The target is an archaeal RNA 2',3'-cyclic phosphodiesterase, or a domain of it: MRLFVAVDIDEEVKKNIEPLLLKLSKLQGVKPVERENLHVTLMFLGEVDESRLDEIGSALSKVRFSPFRISLKGVGKFPERGDARVVWIGIEKEDDIRELAEKVYSELKRLGFRRDKEFVAHLTVARVKRKNREIEGVIKEFEENDFGEMLVRNFKLKQSILKPTGPVYKDVRIFEASS

The starting design is a 94-residue minibinder: GLTIEEKFEKVLEFILDVLESIGWSKEEVKKEKQLQKYIKEIREAFFKGDIAKAEEAFKKAFLHAEKELGKTFAPEDAMHAPIDDFIILVQTLL

The predicted pose of the binder on its target:
């Protein structure tokens, strides 16, 4: 199973993102993330044997956090220079979500999981399949856009199923914040 | 249909396109020994139908390419977008 840990995006923030997704959908070679798939990844686990699900779930259940807010603002691309392959929304107020990601990593590191890069909070909104020079214009239009604020009250263990049409995500388990 | 070697040529074109997008020309890739080693590992894994090993080698190539440029282009999630595309391509060809 391809597994990852993520925070799903609230409906109000998704609604605010829809104009950007629509603009990107009109660009040849650009595939917007489906709104139901919008998420902030905390950690990728990669390919994991299904027999390890219970131990992963138990480790993640030890993560303690209080609900916190994040602010979604601005648009950028990967790579920063050259032809874009990914378009993303930035996250302000990232200290709390970074702390949550570090707690998740700390628990999963004990099980032998490793991350390849330090956590940077962001929200992927499109994947680029073919070069399109109009992407920079769309990024510029939304560069300082405020997509709103949301309360993070849980995170999820999710499965990624890679299909020819793109990834399909399934919720495996939910982990609630402490009240 | 395509031979296994012709199929790998499509995989190689994708790898080179990704590396070019982060700042590596085809000529630079040809001269960089570690990238060539990872590309060879991807080829061997592909010929064996070992998608997991091909993915691992592609990820190593990407991380090495970033490190040699002294740049961090993407957060881990954004790095996984081209990795997902690579896996889908390999699955489709195999």
């Amino acid at each position: 199973m391809r597994l990852f840990v993520a925070v799903d995006i609230d409906e109000e923030v998704k609604k605010n993102i829809e104009p950007l997704l629509l603009k990107l959908s009109k660009l040849q070679g650009v595939k917007p993330v489906e709104r139901e798939n919008l998420h902030v990844t905390l950690m990728f686990l990669g390919e994991v044997d299904e027999s390890r699900l219970d131990e992963i779930g138990s480790a993640l259940s030890k993560v303690r956090f209080s609900p916190f807010r994040i602010s979604l603002k601005g648009v950028g691309k990967f790579p920063e220079r050259g032809d874009a392959r990914v378009v993303w929304i930035g996250i302000e107020k990232e200290d709390d979500i970074r702390e949550l990601a570090e707690k998740v990593y700390s628990e999963l590191k004990r099980l032998g999981f490793r991350r390849d890069k330090e956590f940077v909070a962001h929200l992927t909104v499109a994947r680029v399949k073919r070069k399109n020079r109009e992407i920079e214009g769309v990024i510029k239009e939304f560069e300082e856009n405020d997509f709103g604020e949301m309360l993070v009250r849980n995170f999820k263990l999710k499965q990624s199923i890679l299909k020819p049409t793109g990834p399909v995500y399934k919720d495996v388990r939910i982990f609630e914040a402490s009240s | 249909g395509l031979t296994i070697e012709e199929k790998f040529e499509k995989v190689l074109e994708f790898i080179l396109d990704v590396l070019e997008s982060i700042g590596w020309s085809k000529e630079e890739v040809k001269k960089e020994k570690q990238l060539q080693k990872y590309i060879k590992e991807i080829r061997e894994a592909f010929f064996k139908g070992d998608i997991a090993k091909a993915e691992e080698a592609f990820k190593k190539a990407f991380l090495h390419a970033e490190k040699e440029l002294g740049k961090t282009f993407a957060p881990e999630d954004a790095m996984h977008a081209p990795i997902d595309d690579f896996i889908i391509l390999v699955q489709t060809l195999l």

The site combines strands and loops. The target's strands present Thr41, Phe44, Phe78, Val86, Thr124 and Leu162 among the positive charges of Arg2, Arg85 and Arg127, while its loops contribute Asp116, Lys117, His122 and Lys129. The binder meets them with helices 1, 4 and 5 and the loop before helix 5.

All structures and binding effects here are computational predictions, with no experimental measurements behind them. Each round modifies the baseline, the best design so far. Substituted residues belong to the binder, and the partners they touch belong to the target.

## Round 1: A81L

Ala81, in helix 5, rests against Arg127. With leucine there, computed binding is essentially unchanged. Leu81 also reaches Val86 and Thr124, but binder Asp84 loses its salt bridge to Arg127, possibly offsetting the added packing. The baseline stays.

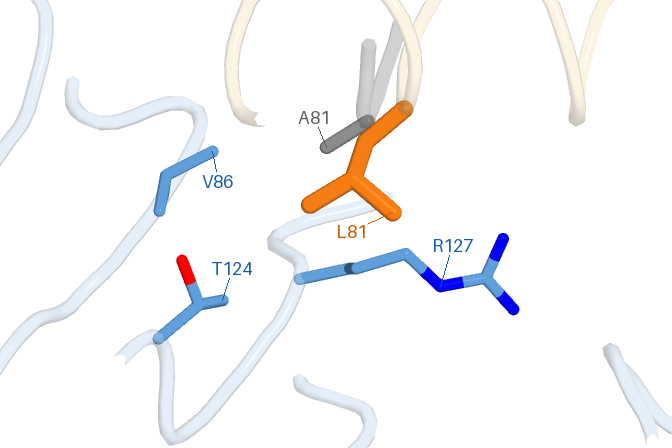
A81L with target Val86, Thr124 and Arg127; close-ups show the old side chain in gray, the new in orange and target residues in blue. The close-ups each come from a single predicted structure, whose polar contacts are dashed; the text counts only contacts that most of the models share.

## Round 2: E20K

Glu20, in helix 1, only grazes Lys131. Reversing its charge has no appreciable predicted effect, and the baseline stands. Lys20 finds no lasting partner, suggesting a peripheral position.

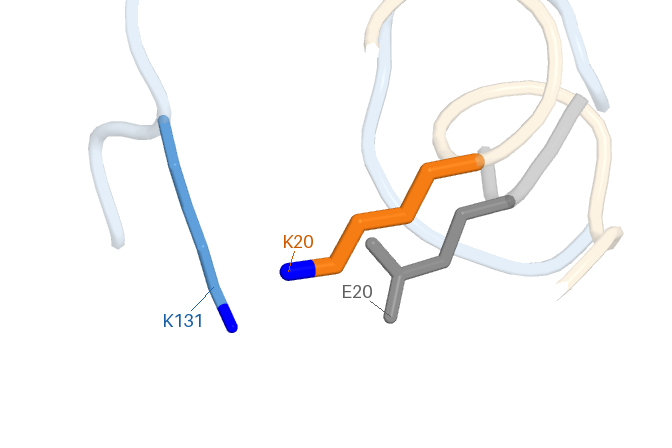
E20K with target Lys131.

## Round 3: I83W and I88L

In helix 5, Ile83 brushes Arg2, and Ile88 lies loosely beside Leu162, Lys163, Pro164 and Gly166. The pair brings a large predicted loss and is dropped. Leu88 settles against Lys163 and Pro164, Trp83 scarcely reaches Asp116, and binder Asp17 loses its salt bridge to target Arg85. The bulky indole may disturb the helix's seating, though neither substitution is tested alone.

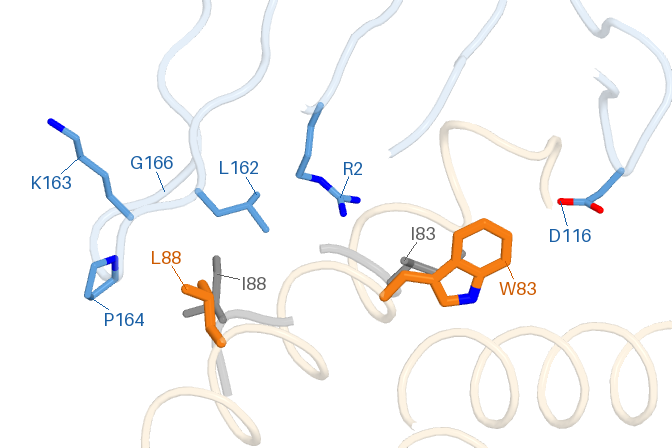
I83W and I88L with target Arg2, Asp116, Leu162, Lys163 and Pro164.

## Round 4: A74I

Ala74, in the loop, touches target Phe78 and makes a backbone hydrogen bond to Lys117. Isoleucine comes out level in the prediction and is not kept. It preserves both interactions, so the branched side chain apparently fits without finding a new partner.

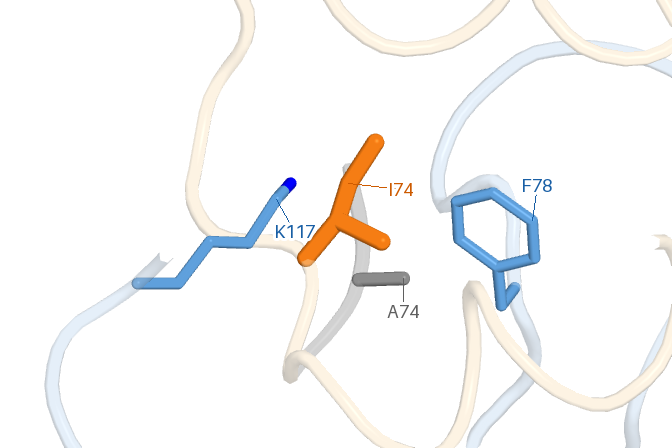
A74I with target Phe78 and Lys117.

## Round 5: L63S and P82V

Leu63, in helix 4, leans on Asp116, while Pro82, in helix 5, has no steady partner. The predicted effect is neutral, leaving the baseline in place. Ser63 loses contact, Val82 just reaches Arg85 and Val86, and binder Lys59 loses its salt bridge to Asp116. Either these contacts matter little or the changes cancel.

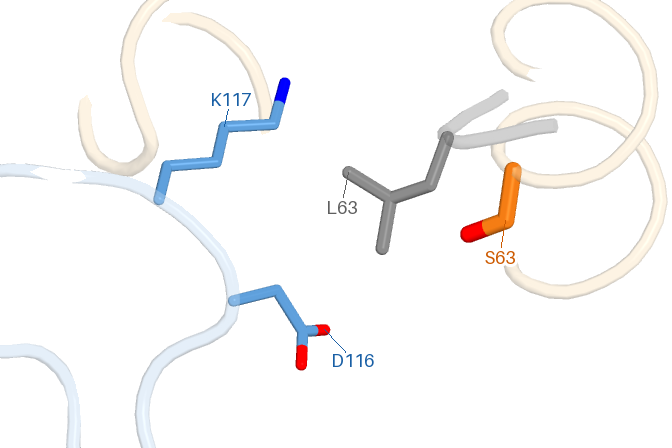
L63S with target Asp116 and Lys117.

## Round 6: M79R and A81W

Met79, in helix 5, lies against Asp116 and Lys117, and Ala81 against Arg127. This combination is computed to be unfavorable and is set aside. Arg79 forms a salt bridge with Asp116 but sits near the like charge of Lys117. Trp81 spreads across Arg85, Val86 and Arg127. Repulsion or crowding could outweigh the new contacts.

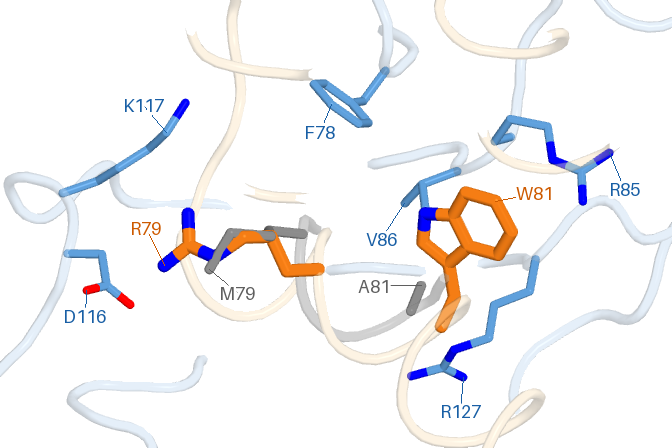
M79R and A81W with target Arg85, Val86, Asp116, Lys117 and Arg127.

## Round 7: S21E and E55W

Ser21, in helix 1, touches Arg85, and Glu55, in helix 4, forms a salt bridge with Arg2. Computed binding goes down sharply, so the baseline holds. The binder adopts a different pose, with Glu21 pairing with Arg85 and Trp55 lying on Leu162, Lys163 and Pro164. Losing the Arg2 bridge may release an anchor, although the new charge could also drive the shift.

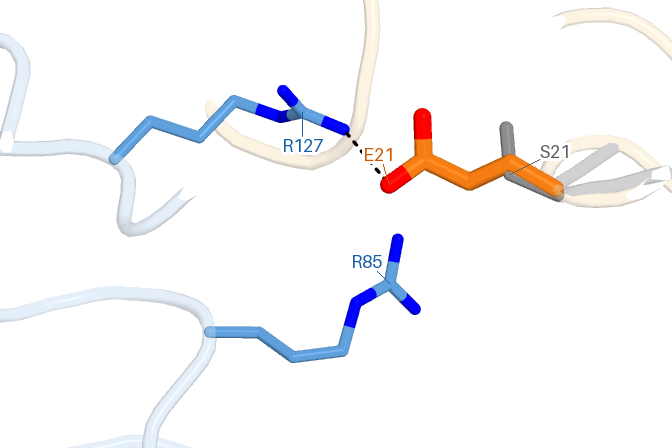
S21E with target Arg85 and Arg127, the old binder laid onto the new pose.

## Round 8: E20D and L63P

Glu20 is at the edge of Lys131, and Leu63 contacts Asp116. The variant comes out behind in the prediction and is discarded. Asp20 sits near the like charge of target Asp83, Pro63 hardly meets Asp116, and the bridge from binder Lys59 disappears. Since round 5 tolerates similar contact losses, proline's distortion of helix 4 or the new repulsion is a likelier cause.

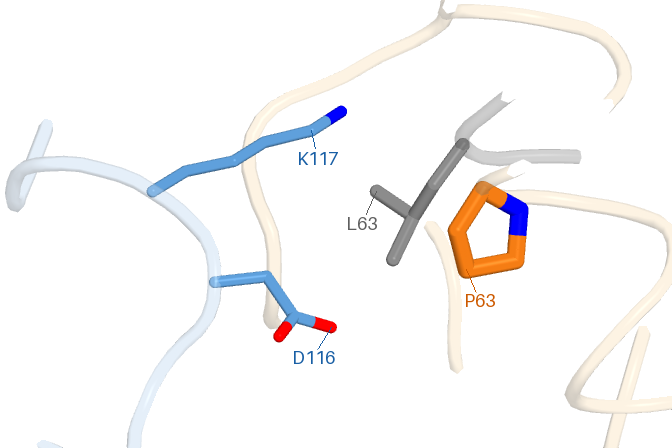
L63P with target Asp116 and Lys117.

## Round 9: E55W and D85W

Glu55 pairs with Arg2, and binder Asp85, in helix 5, with Lys129. The predicted effect is strongly negative, and neither substitution is kept. Trp55 merely skims Arg2 and Glu47, while Trp85 lies against Lys31, Lys129 and Gly166. Both salt bridges are gone, as is that of binder Asp84 to Arg127. Aromatic bulk seems a poor replacement for charge pairing on this basic surface.

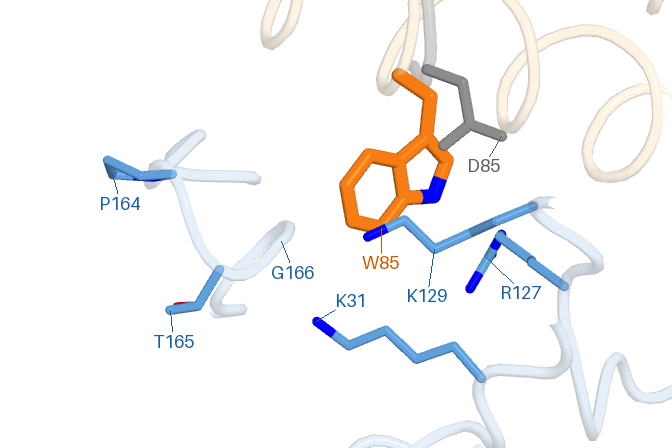
D85W with target Lys31, Arg127, Lys129 and Gly166.

## Round 10: S21I and I83Y

Ser21 contacts Arg85, and Ile83 lightly meets Arg2. The result is a predicted loss, so the baseline remains. Ile21 and Tyr83 keep much the same contacts, but binder Asp17 and Asp84 lose their bridges to Arg85 and Arg127. As in round 3, an aromatic ring at 83 may unsettle its surroundings, though Ile21 could share responsibility.

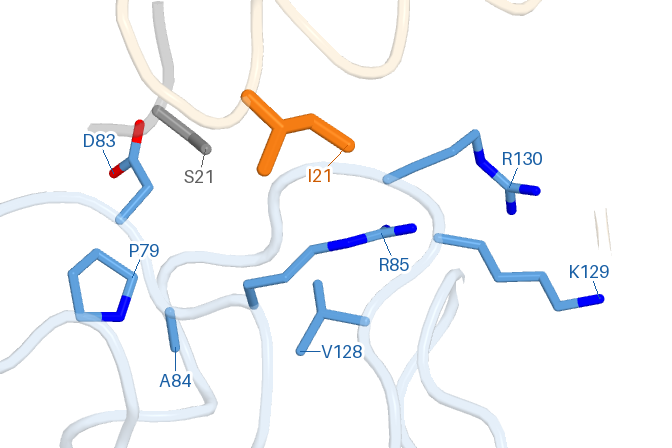
S21I with target Arg85 and nearby Pro79, Asp83 and Lys129.

## Round 11: A78N

Binder Ala78, in helix 5, nestles against target Phe78 and Val86. Asparagine leaves computed binding about where it was and is not adopted. It retains Phe78 but loses Val86, and binder Asp17 loses its Arg85 bridge. The amide seems tolerated, although it gains no hydrogen bond to the target on this nonpolar patch.

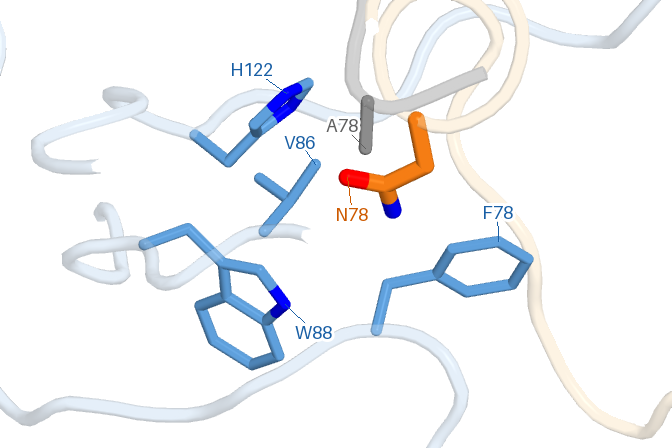
A78N with target Phe78, Val86, Trp88 and His122.

## Round 12: I22V and E76R

Ile22, in helix 1, touches Phe78. Glu76, in helix 5, lies along Arg115 and Lys117 and hydrogen-bonds to the backbone of Asp116, despite their like charges. Computed binding goes down, and the pair is dropped. Val22 keeps its contact, but Arg76 moves to target Trp88 and His122, and binder Asp77 loses its contact with Thr41. Abandoning the loop around Asp116 plausibly explains the cost.

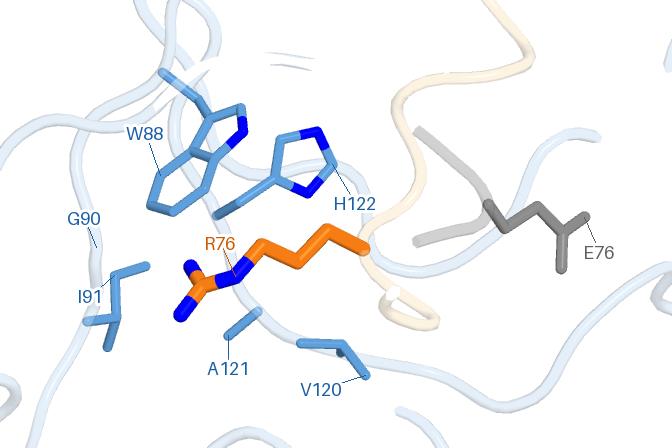
E76R with target Trp88, Val120 and His122, the old binder laid onto the new pose.

## Round 13: E66S

Glu66, in helix 4, forms a salt bridge with Lys117. Serine is computed to be unfavorable, and glutamate stays. Short and uncharged, Ser66 barely reaches the lysine, and binder Ala74 and Glu76 lose their hydrogen bonds to the same target loop. The bridge probably helps hold that loop against the binder.

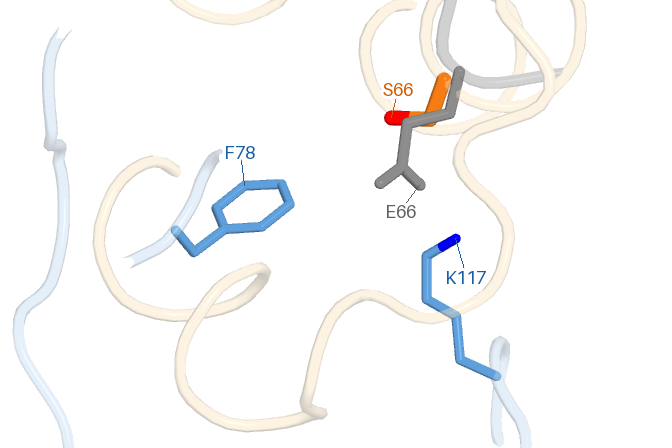
E66S with target Phe78 and Lys117.

## Round 14: F14Y and P82F

Phe14, in helix 1, grazes Arg85, and Pro82 has no steady contact. The pair comes out ahead in the prediction and becomes the baseline. Tyr14 has no lasting partner, whereas Phe82 lies against Arg85 and Val86. Binder Ser21 gains a hydrogen bond to Arg85, and Glu76 one to the Lys117 backbone. A ring at 82 may cover surface that the smaller valine of round 5 hardly reaches, but the two substitutions are not separated.

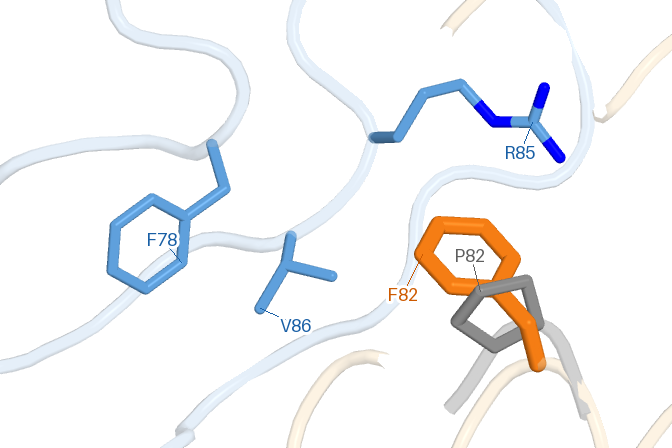
P82F with target Phe78, Arg85 and Val86.

## Round 15: E66Q and H80E

Glu66 pairs with Lys117, and His80, in helix 5, rests on Phe44. A large predicted loss follows, and the baseline is retained. Gln66 resembles glutamate in size but lacks its charge, and it scarcely touches Lys117, echoing round 13. Glu80 still meets Phe44, though a carboxylate probably suits that aromatic face less well and may add to the cost.

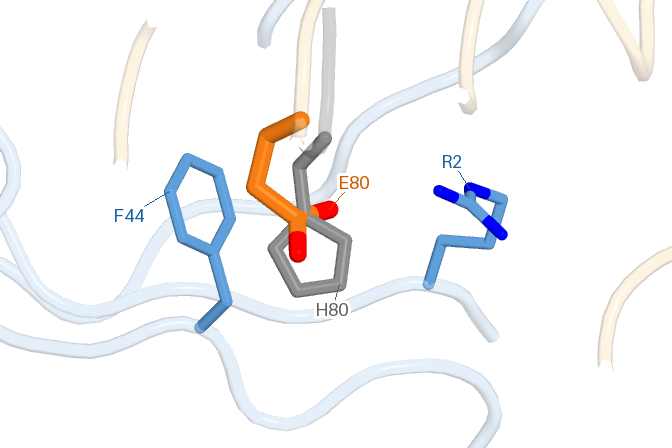
H80E with target Arg2 and Phe44.

## Round 16: D77E and A81L

Asp77, in helix 5, contacts Thr41, Phe44 and His122, hydrogen-bonding to the histidine, while Ala81 touches Arg127. Computed binding goes up, and both substitutions are carried forward. Glu77 gives up Phe44 but keeps the other interactions, and Leu81 adds a backbone hydrogen bond to Arg127. Because A81L alone is neutral in round 1, the gain may come from glutamate's longer reach or from the combination on this newer baseline.

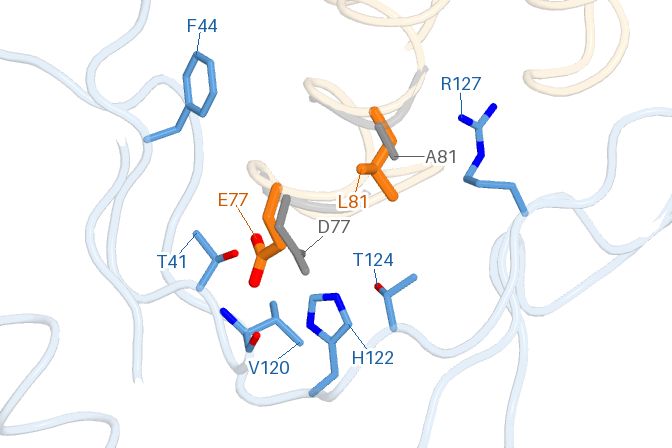
D77E and A81L with target Thr41, Phe44, His122, Thr124 and Arg127.

## Round 17: A74Y

Ala74 now offers only its backbone hydrogen bond to Lys117. Tyrosine brings a predicted gain and joins the baseline. Tyr74 preserves that bond while reaching target Phe78, Pro79 and Arg85, and binder Asp17 gains a backbone hydrogen bond to Arg85. Its long, flat side chain likely spans a patch that the isoleucine of round 4 only partly covers.

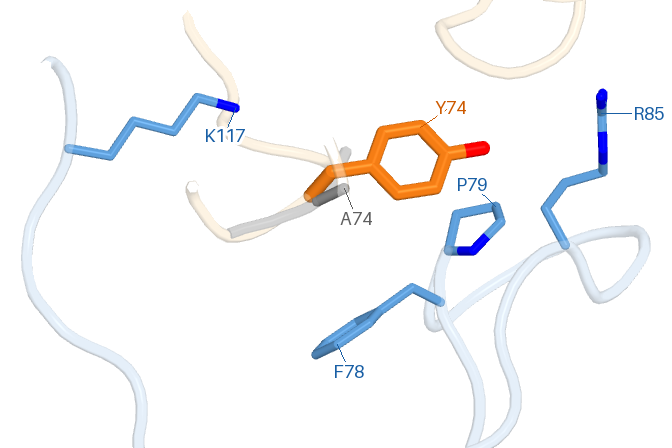
A74Y with target Phe78, Pro79, Arg85 and Lys117.

## Round 18: Y74A and E77Y

Tyr74 covers Phe78, Pro79 and Arg85, while Glu77 touches Thr41 and now hydrogen-bonds to both His122 and Thr124. The predicted effect is negative, and the baseline stands. Ala74 retains only the backbone bond. Tyr77 adds contact with His39 and a hydrogen bond to Tyr169, but forfeits those to His122 and Thr124. Undoing round 17 could account for the loss by itself, so the effect of Tyr77 remains uncertain.

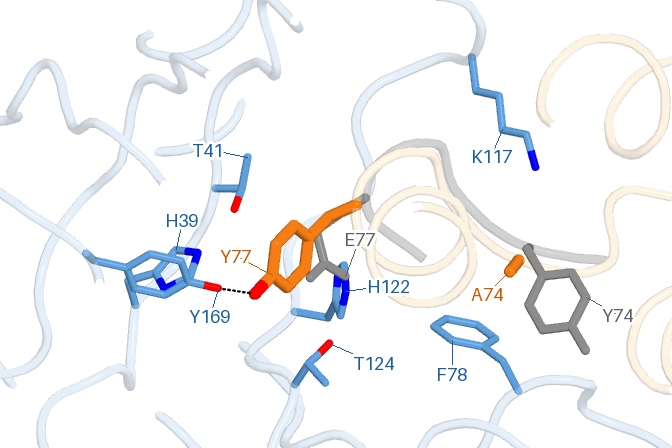
Y74A and E77Y with target His39, Thr41, Phe78, His122, Thr124 and Tyr169.

## What the target wants

The best design is that of round 17, carrying F14Y, A74Y, D77E, A81L and P82F. It comes out far ahead of the start in the prediction, with a confidently modelled interface.

Its sequence is: GLTIEEKFEKVLEYILDVLESIGWSKEEVKKEKQLQKYIKEIREAFFKGDIAKAEEAFKKAFLHAEKELGKTFYPEEAMHLFIDDFIILVQTLL

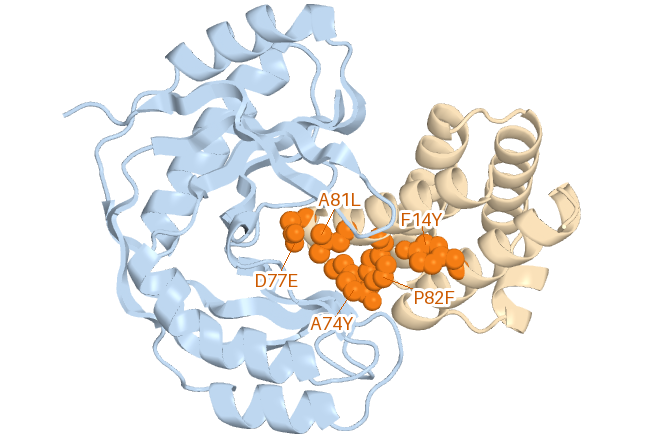
The final complex, with the target in pale blue, the binder in pale orange and the side chains that differ from the start as orange spheres.

The predictions favor a binder whose helix 5 and preceding loop carry most of the interface. Tyrosine at 74, beside target Phe78, Pro79 and Arg85, is the one gain isolated to a single substitution. Glutamate at 77 for target His122 and Thr124, leucine at 81 for Val86 and Arg127, and phenylalanine at 82 for Arg85 are favored as parts of pairs.

Around this core, the predictions favor acidic side chains facing the target's positive charges. The clearest case is binder Glu66 with Lys117. Binder Glu55 with Arg2, Glu76 along the Asp116 loop and Asp85 with Lys129 also appear worth keeping, as does His80 against Phe44, although each is altered only alongside another position.

The changes to avoid are those that accompany predicted losses: neutralizing Glu66, replacing interface acids with tryptophan or arginine, placing large aromatics at 83, and putting proline into helix 4. Added bulk appears to help where it reaches uncovered surface while leaving the main polar anchors in place.